# Mutations in a nanobody modelled against a Flavobacterium T9SS sorting domain

The site on this T9SS type A sorting domain-containing protein, from Flavobacterium sp., posed a mixed chemical problem. It consisted largely of β-strands, where aromatic and aliphatic side chains needing cover lay beside charged groups and backbone atoms needing polar partners. All structures and binding outcomes described here were computed by a predictive model, and none was measured.

Target sequence: SFTIDTKSNGSEYSLSIYNIDGKFITSKFEKTTDNLLQVNMEQYAEGIYFVVLFDKTNSKYNYLKIIKK

Starting nanobody sequence: EVQLVESGGGLVQPGGSLRLSCAASGVTFSDSISGWFRQAPGKGREFVATHVRSGGSGRTNYADSVKGRFTISRDNAGNSVYLQMNSLRAEDTAVYYCLFDPDSLSGGPIQWLYWGQGTQVTVSS

Backbone model:
Amino acid sequence: SFTIDTKSNGSEYSLSIYNIDGKFITSKFEKTTDNLLQVNMEQYAEGIYFVVLFDKTNSKYNYLKIIKK
Amino acid sequence: EVQLVESGGGLVQPGGSLRLSCAASGVTFSDSISGWFRQAPGKGREFVATHVRSGGSGRTNYADSVKGRFTISRDNAGNSVYLQMNSLRAEDTAVYYCLFDPDSLSGGPIQWLYWGQGTQVTVSS
């Protein structure tokens, strides 16, 4: 699993995860606290993934990379 | 202090071509991942293309909807990444965003990316 620290209080999020080839992987996550999102990546191959993170509360996009070993 | 500036967008007829550029400052392009995402009106942002450079080789990947029509490339000397868009269609109408990752493997498993303000591409007859 991977934990994303959004550094924000109480915002509502959605996300989309893509592999390096640009294929959609998942939008599933669990919000464990007000600022932590947990994504289970165990069933997916090793590699680099792109995350499009959307803060619905503030209408703001952010992008990040997940490195799965 | 990292800045990415997209340019080259505009209005074009279906079947036409455009070349988008992304100029970077405050960043080194040697071993890096560059990419393009787009956002059509009323939709979320979607993947378009990536260019992964590691050592002396590069690998490109494209969304199925643009394969054969779009080509991503880069110019390390000019700190630029490009998207050549041929055979444009109405569904390619979107704001195109350049993304850059300096590809530091010394960071943790999650790293935030740099991205630009976008350039508008409109395909209309």

Residues are numbered sequentially along each chain, without an antibody numbering scheme. Target residues are labelled as such, and all others belong to the binder.

In the starting design, CDR3 ran alongside a target strand, with P109, Q111 and L113 forming backbone hydrogen bonds to target I67, K65 and Y63, respectively. Framework residues, including F37, R45 and F47, covered an adjoining surface containing target Y18, Y61 and Y63. Each variant was made from the best design so far and compared with it.

Variant 1. P109->E replaced a CDR3 proline that lay against target F2 and bonded through its backbone to target I67. Predicted binding was essentially unchanged, and the starting design was retained. Glutamate kept both interactions, suggesting that neither required the proline ring.

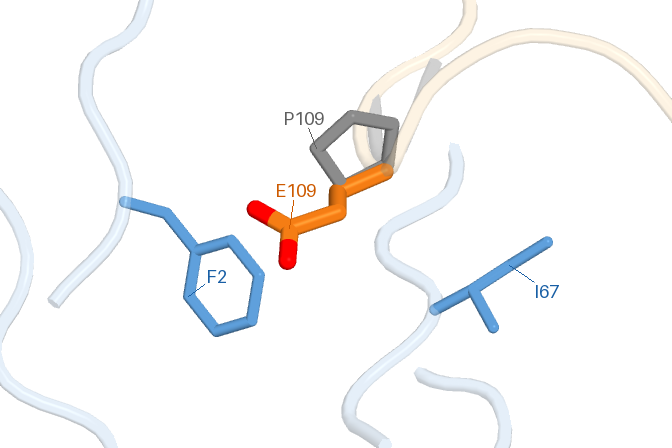
P109->E beside target F2 and I67, with the old side chain in gray, the new one in orange and target residues in blue. Here and below, any dashes link polar atoms that lie close in one sampled model; the text counts only contacts that most of the models share.

Variant 2. I33->V, D101->Y and D103->S were combined. I33 in CDR1 contacted target I48 and F50, while in CDR3, D101 formed a salt bridge with target K65 and D103 grazed the same lysine. The variant was far less likely to bind, by the model, and was discarded. No reliable complex emerged. Removing both carboxylates near the lysine was a plausible cause, although the shorter side chain at 33 could also have contributed.

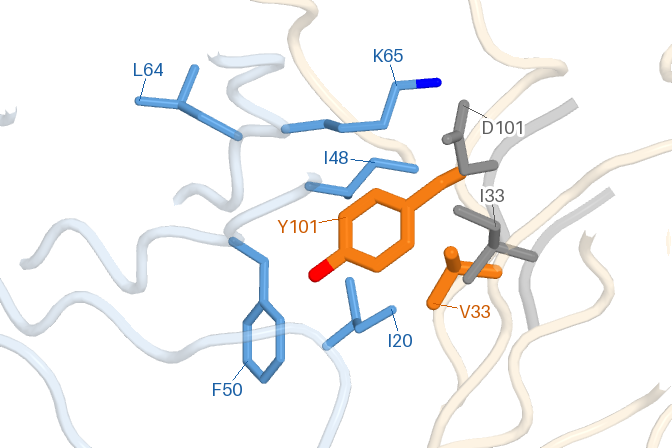
I33->V and D101->Y with target I48, F50 and K65.

Variant 3. L113->P altered a CDR3 leucine that rested on target Y63, L64 and K65 and made a backbone hydrogen bond with that tyrosine. This single mutation was predicted to impair binding severely and was dropped. The model could not place the binder with any certainty. Proline lacks an amide hydrogen and restricts the backbone, so it probably disrupted strand pairing as well as removing leucine's packing.

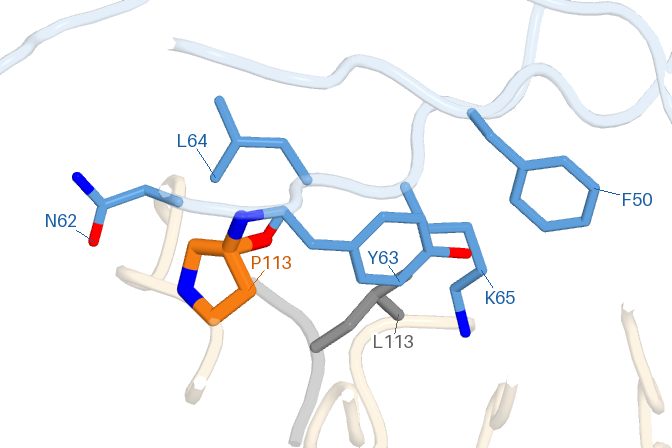
L113->P with target F50, Y63, L64 and K65.

Variant 4. G108->E added a side chain where CDR3 only brushed target I67. No appreciable change in affinity was expected, and the starting design stayed in place. The glutamate was just as peripheral, which probably explained the tolerance.

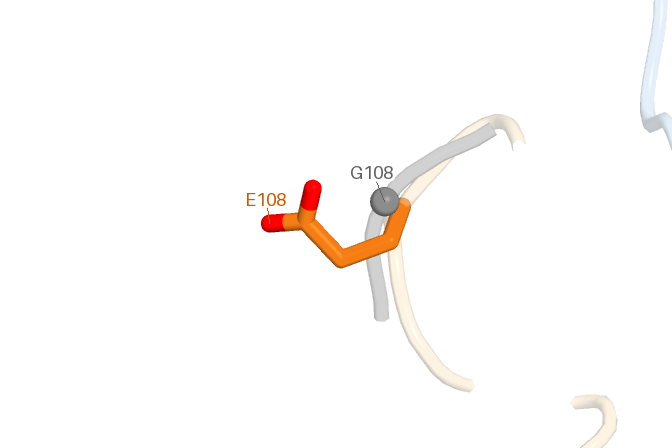
G108->E, with no target residue near enough to be drawn.

Variant 5. G107->T was combined with G108->E and P109->E. G107 had no persistent contact, G108 skimmed target I67, and P109 engaged target F2 and I67. The variant was expected to be a stronger binder and became the best design so far. T107 gained a backbone hydrogen bond to target K69, the glutamates preserved the earlier contacts, and I33 lost its contact with target I48. Each glutamate had been neutral alone, so the gain could have come from threonine or from the combination, perhaps because replacing two glycines steadied the loop.

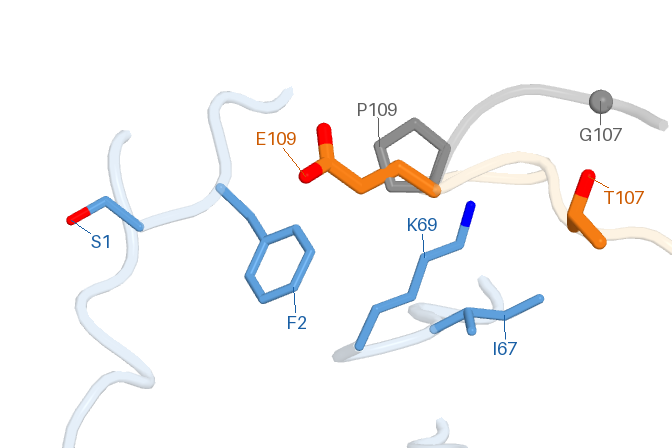
P109->E and G107->T with target F2, I67 and K69.

Variant 6. L99->V, I110->V and Q111->Y all lay in CDR3. L99 contacted target Y63, I110 met target F2, I4 and L64, and Q111 held target K65 through backbone pairing, a further hydrogen bond and packing. A large loss of affinity was predicted, and the mutations were set aside. No dependable binding mode was found. Shortening two hydrophobic side chains while adding a bulky ring may have spoiled the fit along the strand.

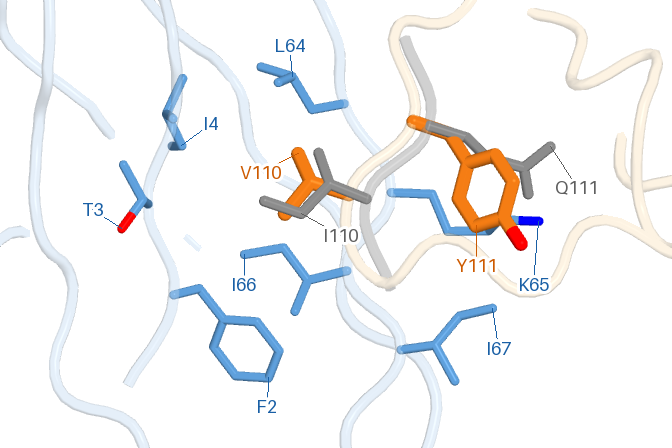
I110->V and Q111->Y with target F2, I4, L64 and K65.

Variant 7. I33->L, D101->L and L113->K changed a contact with target F50, the salt bridge to target K65, and a leucine that now lay against target F50, Y63, L64 and K65, respectively. The model rated binding as much less likely, and the variant was abandoned. Its position on the target was unresolved. Together the mutations removed a negative charge and added a positive one near target K65, which was probably unfavorable.

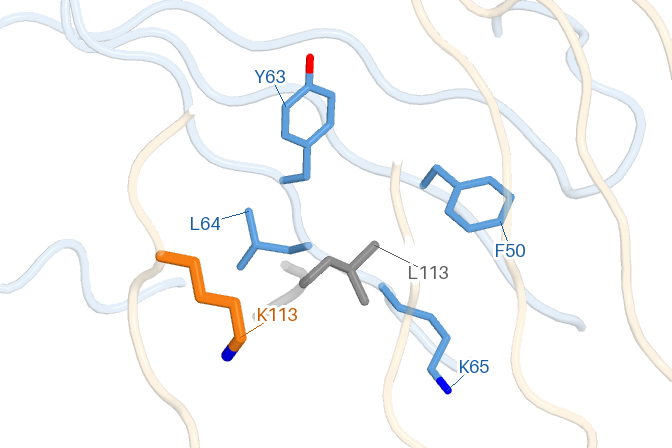
L113->K overlaid on the earlier design's pose, with target F50, Y63, L64 and K65.

Variant 8. T107->Q replaced the CDR3 threonine whose backbone bonded to target K69. Binding was predicted to stay about the same, so threonine was kept. Glutamine made the same bond, as suited an interaction that did not use the binder's side chain.

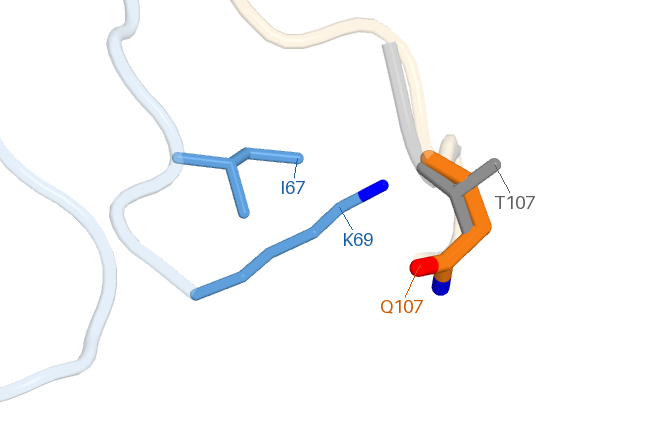
T107->Q with target I67 and K69.

Variant 9. S106->L enlarged a CDR3 residue in slight contact with target K65 and I67. The mutation was expected to enhance affinity and was carried forward. Leucine also reached target I48, though only lightly. Elsewhere, I33 regained target I48, and D103 exchanged a backbone hydrogen bond to target K65 for a salt bridge. Hydrogen bonds from T107 to target K69 and from Q111 to target K65 disappeared, although the backbone pairing of Q111 remained. The benefit may have reflected a small shift of the loop as much as added hydrophobic cover.

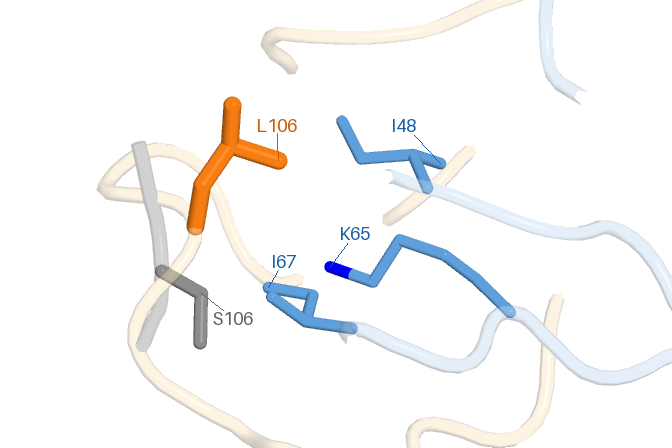
S106->L with target I48, K65 and I67.

Variant 10. S30->D placed a charge at a CDR1 position with no lasting target contact. The variant was expected to be a much weaker binder and was not kept. D30 made no contact either. N61 lost its packing on target I20 and D103 its salt bridge, while Q111 recovered a hydrogen bond to target K65. These indirect changes did not readily explain so large an effect.

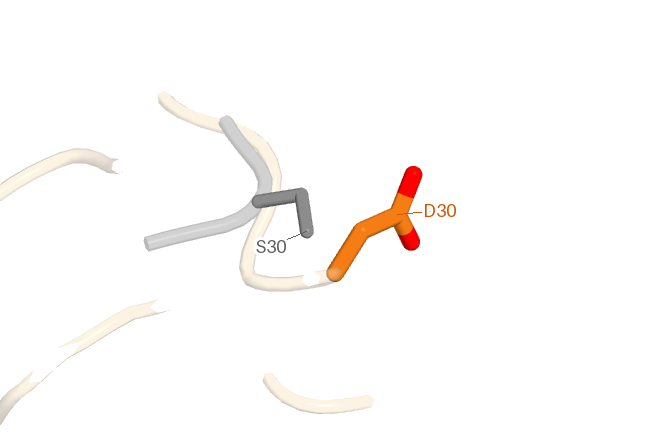
S30->D, with no target residue close enough to be shown.

Variant 11. L99->E, D101->L and E109->Q altered CDR3 residues that engaged target Y63 by packing, target K65 by a salt bridge and target I67 by backbone pairing, respectively. The combination was predicted to impair binding greatly and was rejected. The model settled on no credible arrangement. Placing a carboxylate against an aromatic surface and a hydrocarbon beside a lysine probably mismatched both environments.

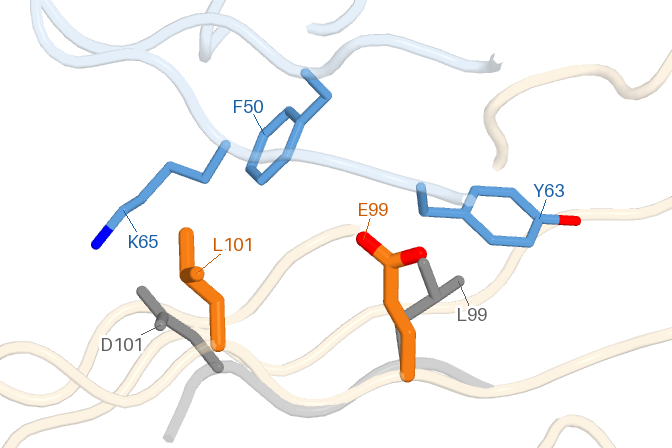
L99->E and D101->L superimposed on the earlier design's pose, with target F50, Y63 and K65.

Variant 12. L99->Y, E109->D and I110->L replaced CDR3 residues that touched target Y63, I67 and F2, respectively. Affinity was expected to fall sharply, and the best design so far was unchanged. Y99 moved to target F50, and L110 left target F2 for target I4, L64 and I66. D109 kept the backbone bond and added a salt bridge to target K69. The new contacts evidently did not compensate, perhaps because the original packing fitted better.

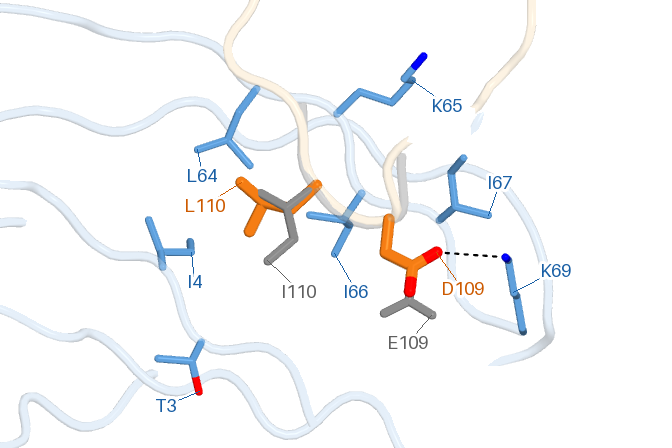
I110->L and E109->D with target I4, L64, I66, I67 and K69.

Variant 13. R59->Y, T107->A and L113->A were introduced together. R59 in CDR2 had no stable contact, T107 now only grazed target I67, and L113 covered target F50, Y63, L64 and K65. By the model, this variant was far less likely to bind, and it went no further. No trustworthy complex was obtained. Truncating L113 was the likeliest cause, since alanine could offer backbone pairing but little packing, although that mutation was not tested alone.

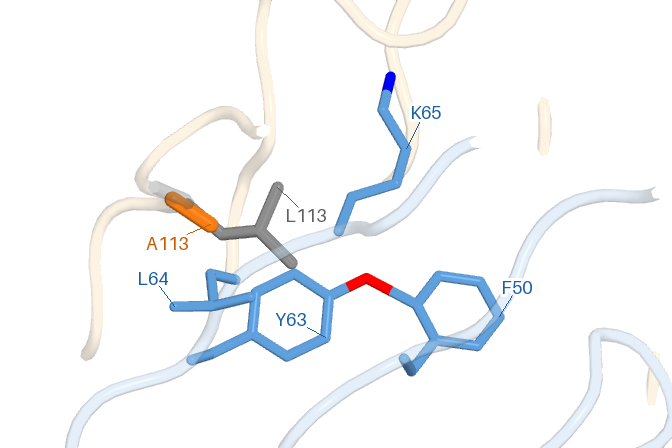
L113->A with target F50, Y63, L64 and K65.

Variant 14. L106->G, I110->V and L113->M affected, in turn, light contacts with target I48, K65 and I67, packing on target F2, and the patch around target Y63. The variant was expected to be a weaker binder and was not adopted. V110 and M113 kept their predecessors' contacts, but G106 brushed only target I67, and D103 reverted from a salt bridge to a backbone hydrogen bond. This was consistent with L106 helping to position D103, though the other mutations may have mattered too.

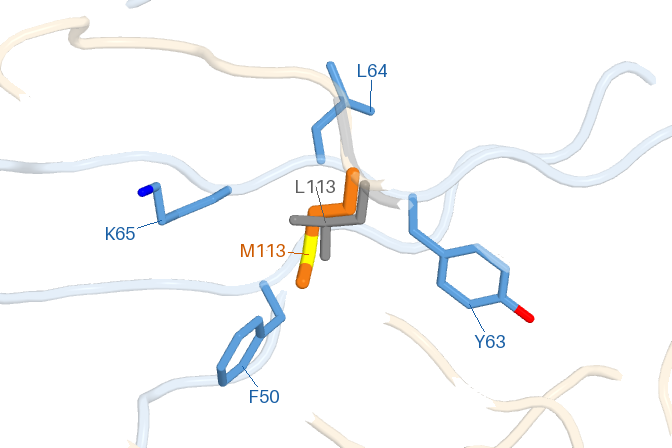
L113->M with target F50, Y63, L64 and K65.

Variant 15. D31->Y, V52->I and Q111->T spanned all three CDRs. D31 had no regular contact, V52 lay against target I20, and Q111 packed on target K65 while pairing with its backbone. The combination was predicted to improve binding and became the best design so far. Y31 stayed clear of the target, I52 still met target I20, and T111 kept only the backbone bond. The contacts offered no clear explanation, although threonine's preference for β-strands may have helped.

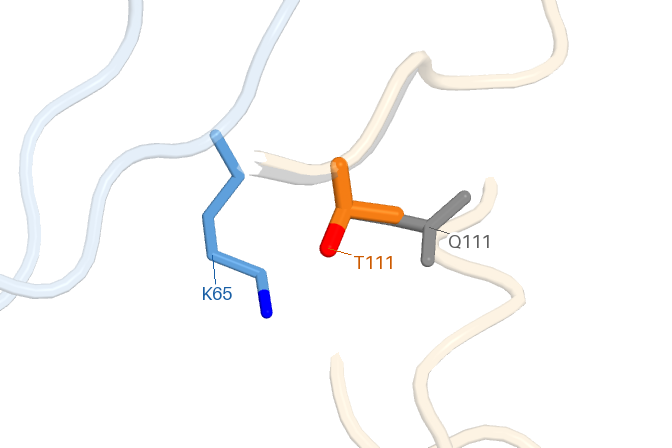
Q111->T with target K65.

Variant 16. I52->G, G58->V and S104->K removed the CDR2 side chain touching target I20 and changed two positions without steady contacts. Expected affinity was similar, and none of the mutations was retained. None of the new residues engaged the target consistently, while L106 packed more closely on target I48. The contact at 52 appeared dispensable, at least in this combination.

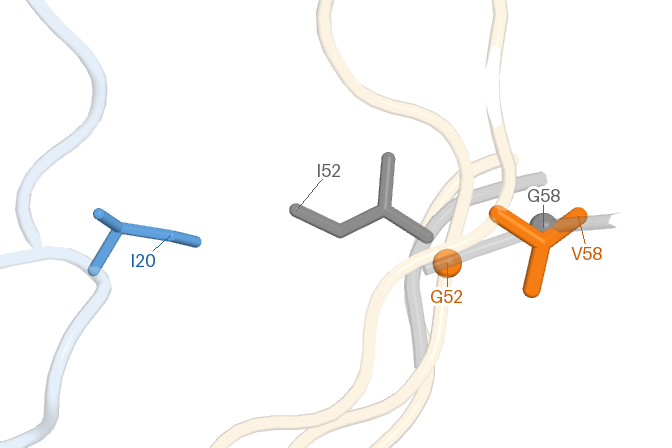
I52->G and G58->V with target I20.

Variant 17. S30->D, Y31->D and G58->V changed CDR1 and CDR2 positions that made no sustained contact. The model judged binding about equally likely, leaving the best design so far in place. The replacements also stayed off the target. Because the same pair of aspartates had been present in variant 10, the earlier penalty apparently depended on the rest of the sequence or reflected variability in the prediction.

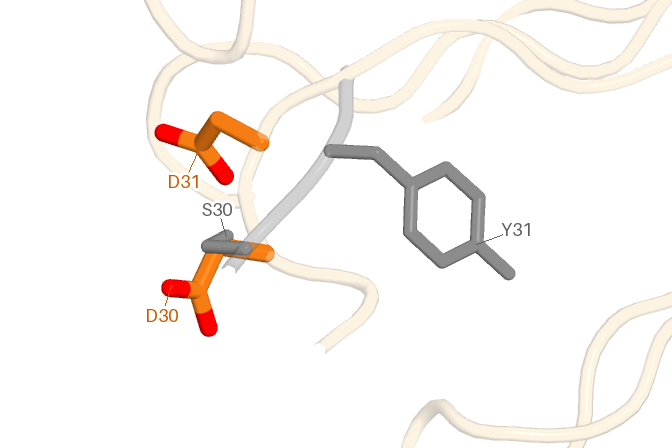
S30->D and Y31->D, with no target residue within drawing distance.

Variant 18. I52->Y, D103->A and E109->G replaced residues that contacted target I20, formed a salt bridge with target K65, and engaged target F2 and I67, respectively. These mutations were expected to reduce affinity and were discarded. Y52 lost contact, A103 merely grazed the lysine, and G109 kept only its backbone bond. F47 also lost contact with target F50. New hydrogen bonds from L106 and E108 to target K69, and E108 packing on target F2, apparently did not offset the lost salt bridge and packing.

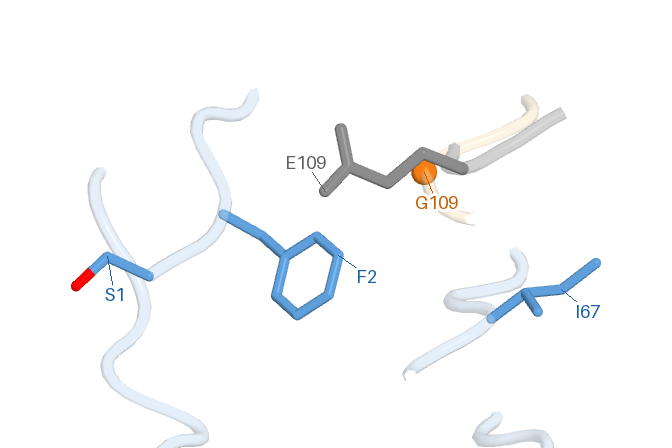
E109->G with target S1, F2 and I67.

Variant 19. D101->S, E108->Q and W112->F lay in CDR3. D101 formed a salt bridge with target K65, E108 skimmed target K65 and I67, and W112 spanned target I4, T6, L53, N62 and L64. Much weaker binding was predicted, and the variant was dropped. S101 offered the lysine only a hydrogen bond, Q108 brushed only target I67, and F112 reached just target N62 and L64. The lost charge pairing and the smaller ring were both plausible causes.

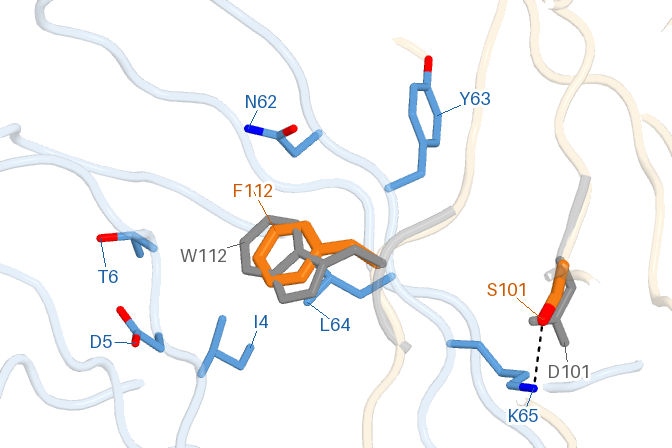
W112->F and D101->S with target I4, T6, N62, L64 and K65.

Variant 15 was the best design overall. It carried D31->Y, V52->I, S106->L, G107->T, G108->E, P109->E and Q111->T, and was expected to be a much stronger binder than the starting design, with a well-defined modelled interface.

Final nanobody sequence: EVQLVESGGGLVQPGGSLRLSCAASGVTFSYSISGWFRQAPGKGREFVATHIRSGGSGRTNYADSVKGRFTISRDNAGNSVYLQMNSLRAEDTAVYYCLFDPDSLLTEEITWLYWGQGTQVTVSS

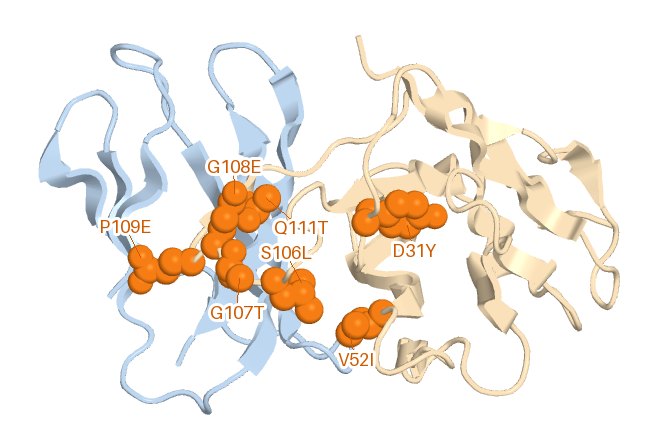
The final complex, with the target in pale blue, the binder in pale orange and side chains differing from the start as orange spheres.

Overall, the predictions favored a CDR3 whose backbone at 109, 111 and 113 paired with target I67, K65 and Y63, supported by well-fitted hydrophobic side chains. These were L99 and L113 on target Y63, I110 on target F2, and the large W112 across target I4, L53 and L64. They also favored D101 and D103 as acidic partners for target K65, leucine at 106, and polar residues at 107 to 109. I33 and the framework residues F37, Q39, R45, F47 and W115 covered the adjoining, largely aromatic surface, although these framework positions were never varied.

The clearest thing to avoid was proline at 113. The predictions also disfavored removing the charge at 101, replacing L99 or I110, shrinking W112, and putting a small or charged residue at 113, but that evidence came only from combined mutations.